# Antibody Fv designs against an HTH domain-containing protein from Anaerostipes

Target, an Anaerostipes HTH domain-containing protein: MKRRSTEIMQAILRSKENDISAKQFMSRYDISRRTLKNDINEINDFLKTISMEEILITEDGSFKFGGGCLTEKQ

Starting Fv, with heavy and light chains each numbered sequentially: VH: QVQLVQSGAEVKKPGSSVKVSCKASGGTFSKSAISWVRQAPGQGLEWMGRIVPEDGTTNYAQKFQGRVTITADKSTSTAYMELSSLRSEDTAVYYCARDLGEGKYGYNILAYWGQGTLVTVSS VL: DIQMTQSPSSVSASVGDRVTITCRASQGEDYLVAWYQQTPGKAPKLLIYAGFLRHSGVPSRFSGSGSGTDFTLTISSLQPEDFATYYCQQTSRTSSTFGPGTKVDIK

All structures and effects on binding are computed predictions that have not been tested experimentally.

## Design 1

Light D30E lengthens a CDR-L1 residue that hydrogen-bonds to the backbone of target M1. Light F52Y adds a hydroxyl to a CDR-L2 ring lying against target Q10, L13 and R14. The design ranks lower, and the starting Fv remains the parent. The complex cannot be modeled reliably, so it is unclear which of these conservative changes is responsible.

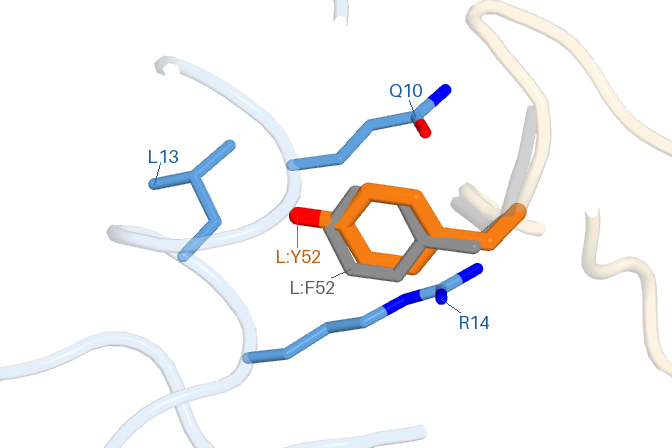
Light F52Y beside target Q10, L13 and R14, with the old side chain gray, the new one orange and target residues blue. Here and below, any dashes link polar atoms that lie close in one sampled model; the text goes by what most predictions agree on, which may be fewer bonds.

## Design 2

Two CDR-L1 residues change: light Q27H, which has no stable target contact, and light Y31S, where tyrosine forms a backbone hydrogen bond with target M1. Predicted affinity increases, making this the parent. Light H27 remains unengaged, while S31 hydrogen-bonds to target T6. A small hydroxyl side chain may suit that threonine, although the mutations are not tested separately.

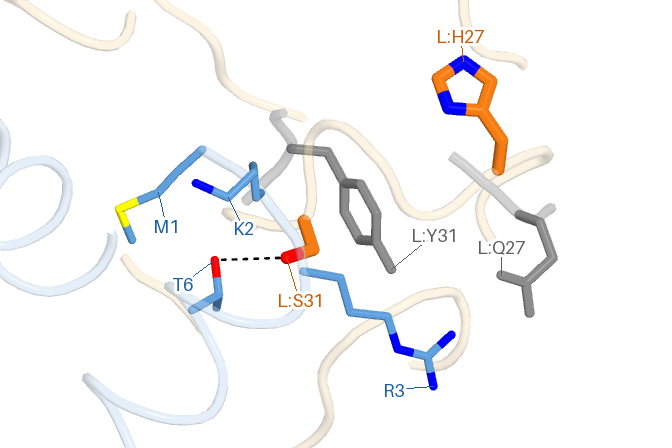
Light Y31S and Q27H with target M1, K2, R3 and T6.

## Design 3

Heavy Y105N and G106S in CDR-H3 accompany light E29D. Heavy Y105 grazes target T49, heavy G106 makes no lasting contact, and light E29 brushes target M1, K2 and R3. The combination is expected to enhance affinity and is carried forward. Heavy N105 and S106 both skim T49, and light D29 brushes M1 and K2. These faint contacts do not explain the gain.

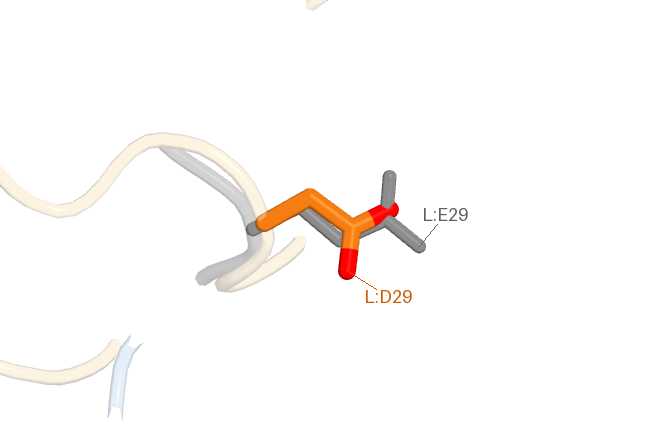
Light E29D, with no target residue near enough to show.

## Design 4

Heavy S106G and light S31Y restore two starting residues. In the parent, heavy S106 grazes target T49, while light S31 rests against T6 and shares a backbone hydrogen bond with M1. The reversions are predicted to be harmful and are dropped. Light Y31 keeps the M1 bond but leans on R3 instead of T6, and light G66 loses a hydrogen bond to target Q10, suggesting a less favorable seating of the light chain.

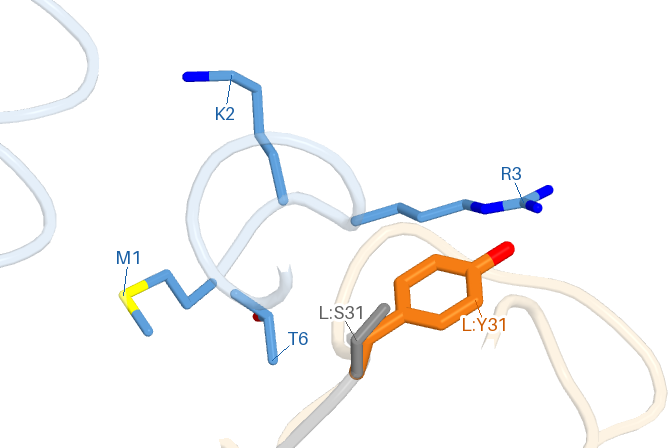
Light S31Y with target M1, K2, R3 and T6.

## Design 5

The mutations are heavy S106R, at the edge of target T49, and heavy Y107D and light A50V, whose original residues both contact target F46. Light A50 also hydrogen-bonds to target Q10 through its backbone. Predicted affinity decreases sharply, and Design 3 stays the parent. No reliable binding geometry emerges. Aspartate is a poor partner for a phenyl ring and valine may crowd it, but neither effect is isolated.

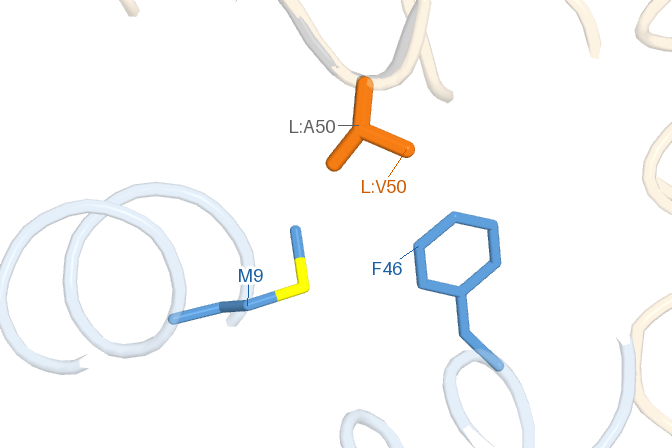
Light A50V, overlaid on the parent's pose, with target M9 and F46.

## Design 6

This design combines heavy E102N and Y107I with light D30V and L32N. Heavy E102 shares a backbone hydrogen bond with target T49, heavy Y107 contacts F46, light D30 grazes M1, and light L32 lies against M1 and F46. It ranks far lower and is discarded. Its placement on the target is uncertain; losing an aromatic ring and a leucine plausibly weakens the hydrophobic cover over F46.

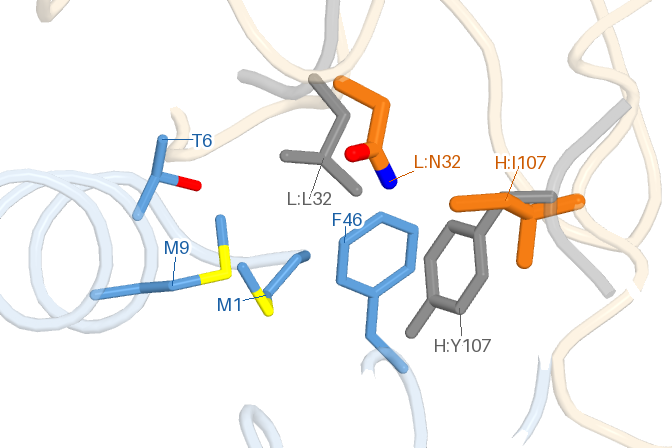
Light L32N and heavy Y107I, superimposed on the parent's pose, with target M1, T6, M9 and F46.

## Design 7

Heavy L100I and I109L exchange isomers at CDR-H3 positions contacting target I50 and F46, respectively. Light S31R replaces the serine at target M1 and T6, and light F52L replaces the ring over Q10, L13 and R14. The set is expected to reduce affinity, so the parent stands.

Heavy L109 and light L52 keep their partners, and heavy Y107 gains a hydrogen bond to the M1 backbone. However, heavy I100 only skims T49 and I50, light R31 loses the M1 bond, and light L32 no longer lies against M1. Looser packing may account for the decline.

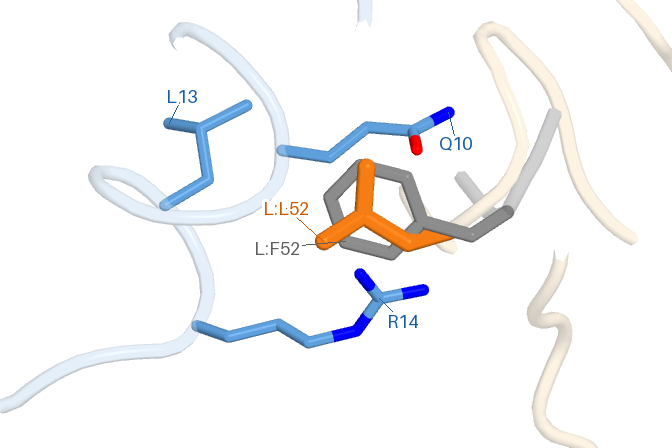
Light F52L with target Q10, L13 and R14.

## Design 8

Heavy S32A alters a CDR-H1 residue without stable target contact, while light S31Y again replaces the serine at target M1 and T6. Predicted affinity decreases, leaving Design 3 in place. As in Design 4, light Y31 retains the M1 bond and trades T6 for R3, suggesting that serine fits this particular parent better.

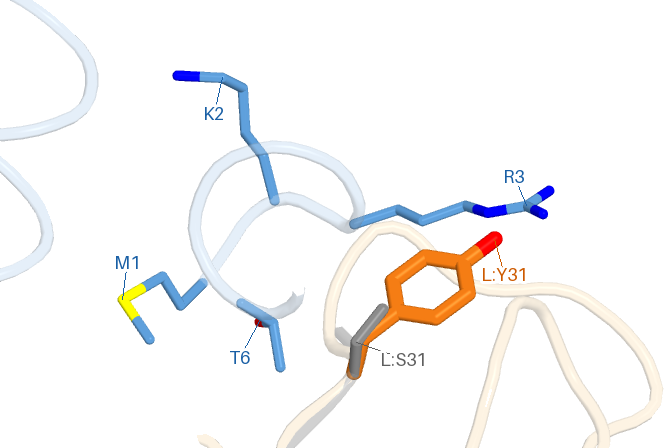
Light S31Y near target M1, K2, R3 and T6.

## Design 9

Heavy S106R and Y107F are joined by light D29N and the framework mutation light Y49A. Heavy Y107 rests on target F46; heavy S106, light D29 and light Y49 lightly touch T49, M1 and K2, and I50, respectively. The combination is predicted to be very harmful and is not kept. The docking is too uncertain to interpret. Heavy S106R is shared with Design 5, making a bulky cation there one suspect among several.

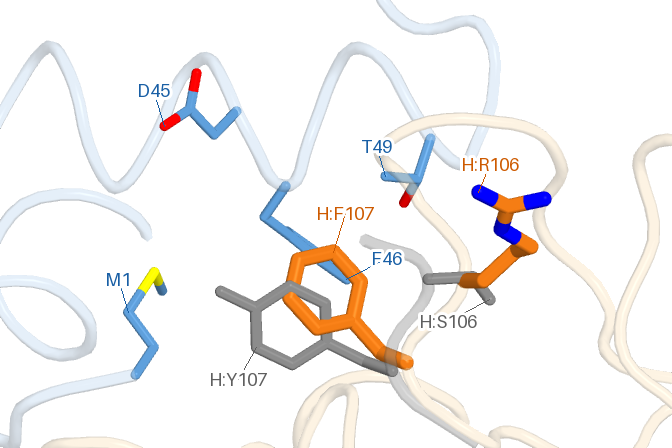
Heavy Y107F and S106R, placed on the parent's pose, with target M1, D45, F46 and T49.

## Design 10

Heavy S32A and light S31Y return, together with heavy V52D in CDR-H2 and light R93K in CDR-L3. Of the original residues, only light S31 steadily contacts the target, at M1 and T6. This design ranks higher and becomes the parent.

Light Y31 keeps the M1 backbone bond, and CDR-H3 engages more fully: heavy N105 meets target D45, S106 settles against T49, and Y107 hydrogen-bonds to the M1 backbone. Only heavy V52D and light R93K distinguish this design from Design 8. Neither makes a stable target contact, so one or both probably act indirectly, perhaps through loop positioning.

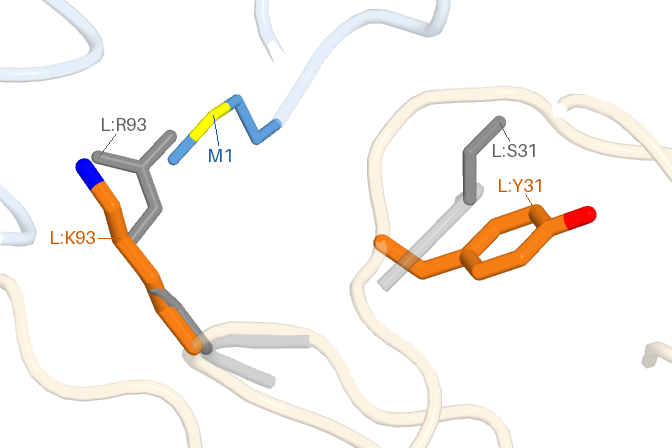
Light S31Y and R93K with target M1, the parent being overlaid on the new pose.

## Design 11

Heavy A32S, D52I and N108G and light R54L all replace residues lacking persistent target contact. They are expected to reduce affinity greatly, and Design 10 remains the parent. The replacements are equally unengaged, so contacts offer no explanation. Glycine may loosen CDR-H3, or heavy D52 may have a supporting role.

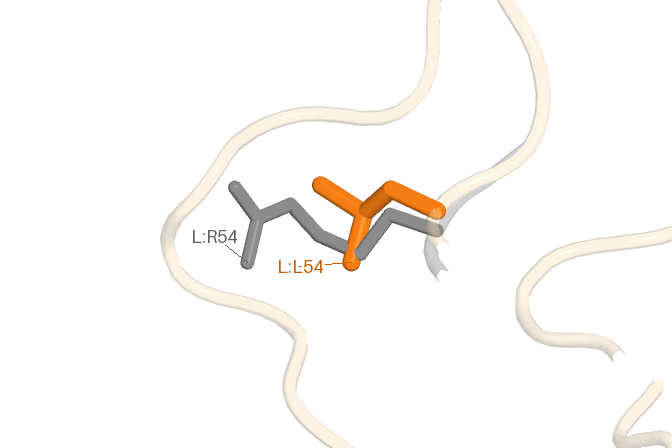
Light R54L, with no target residue close enough to appear.

## Design 12

Light D29R reverses a charge that brushes target M1, K2 and R3, and light F52L removes the ring against Q10, L13 and R14. The pair ranks lower and is set aside. Light L52 retains those partners and light Y31 gains contact with R3 and T6, but heavy N105 and S106 lose their packing against D45 and T49. Arginine may be unwelcome beside the basic N-terminus, and leucine may cover the helix less fully.

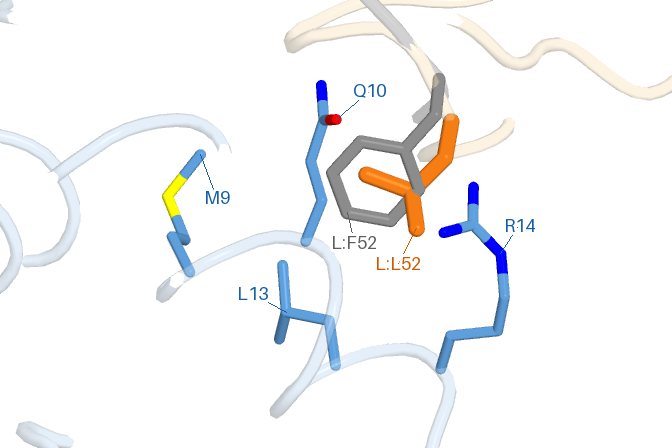
Light F52L with target M9, Q10, L13 and R14.

## Design 13

Heavy G101N adds a side chain where CDR-H3 skims target T49 and I50, while light F52M replaces the ring at Q10, L13 and R14 with a flexible chain. Predicted affinity decreases steeply, and the parent is retained. No dependable complex is obtained. The loop may need glycine's small size, the helix may favor phenylalanine, or both.

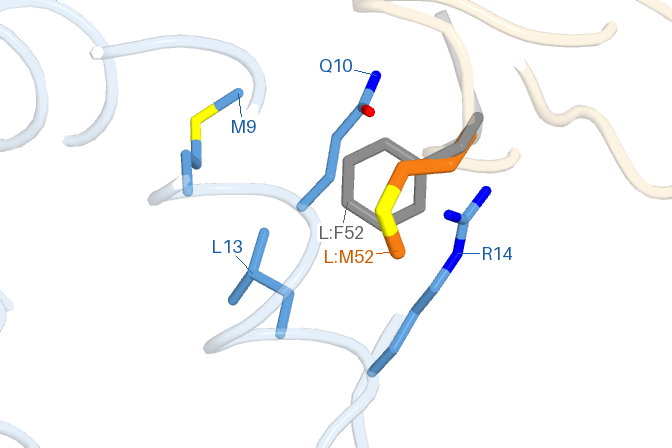
Light F52M beside target M9, Q10, L13 and R14.

## Design 14

Heavy G101K and S106L enlarge residues at target T49, with G101 also grazing I50. Light D29E lengthens the acid near M1, K2 and R3, and light Y31R replaces a backbone partner of M1. The mutations are predicted to be strongly harmful and are rejected. The binding mode is unresolved, but crowding near T49 would be consistent with Designs 5, 9 and 13.

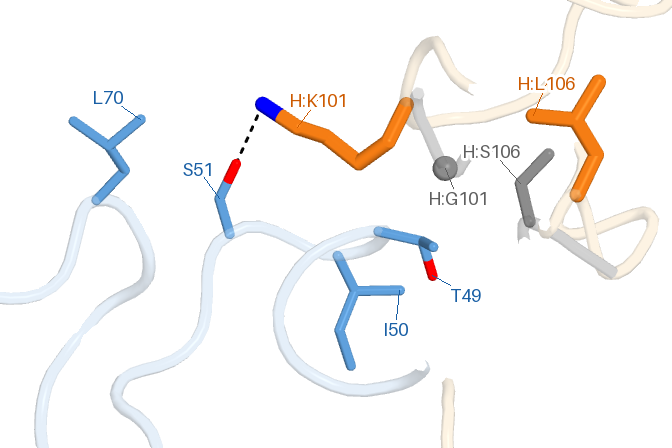
Heavy G101K and S106L with target T49, I50, S51 and L70.

## Design 15

Light D29F, D30L, Y31T and L32I rewrite a stretch of CDR-L1. Light D29 brushes the target's N-terminus, D30 sits near the like-charged E42, Y31 hydrogen-bonds to M1, and L32 contacts M1 and F46. The design ranks far lower and is not adopted. The model gives no trustworthy orientation. Any relief of repulsion with E42 may be outweighed by reshaping the loop that holds M1.

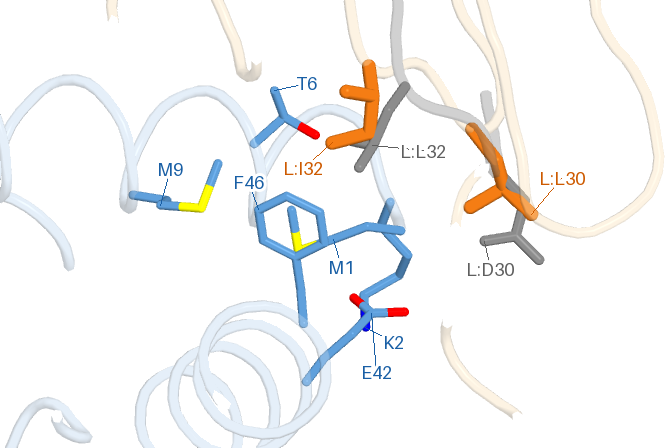
Light L32I and D30L with target M1, K2, T6, M9, E42 and F46.

## What the predictions favor

Design 10 is the best overall and ranks far higher than the start, with a confidently modeled interface. It carries heavy S32A, V52D, Y105N and G106S and light Q27H, E29D and R93K.

Final sequence: VH: QVQLVQSGAEVKKPGSSVKVSCKASGGTFSKAAISWVRQAPGQGLEWMGRIDPEDGTTNYAQKFQGRVTITADKSTSTAYMELSSLRSEDTAVYYCARDLGEGKNSYNILAYWGQGTLVTVSS VL: DIQMTQSPSSVSASVGDRVTITCRASHGDDYLVAWYQQTPGKAPKLLIYAGFLRHSGVPSRFSGSGSGTDFTLTISSLQPEDFATYYCQQTSKTSSTFGPGTKVDIK

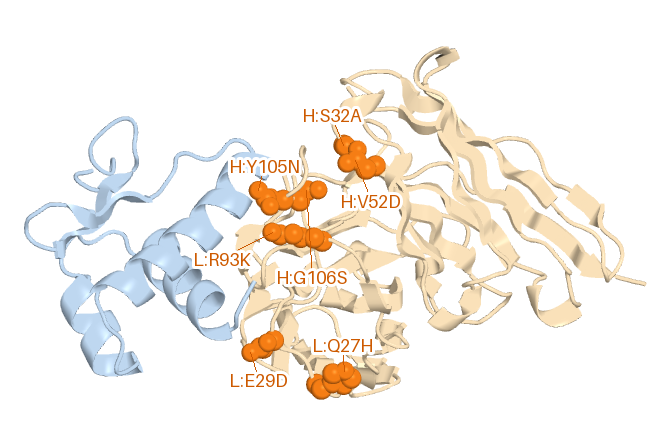
The final complex, with the target pale blue, the binder pale orange and side chains that differ from the start as orange spheres.

The predictions favor hydrophobic cover for target F46, supplied by heavy Y107 and I109 and light L32 and A50, with heavy L100 against I50. Target M1 takes packing from heavy Y107 and light L32, and backbone hydrogen bonds from heavy Y107 and light Y31. Tyrosine or serine can serve at light 31, depending on the other residues.

Along the target's first helix, phenylalanine at light 52 is favored over Q10, L13 and R14, while light framework G64, G66 and S67 hydrogen-bond to R14, Q10 and E7. Near target D45 and T49, the models favor compact residues at heavy 101, 105 and 106, alongside the backbone bond from heavy E102.

Changes to avoid include bulk at heavy 101 or 106, polar replacements around F46, loss of the acid at light 29, and substitution of light F52. Each appears only alongside other mutations, so these cautions remain inferences.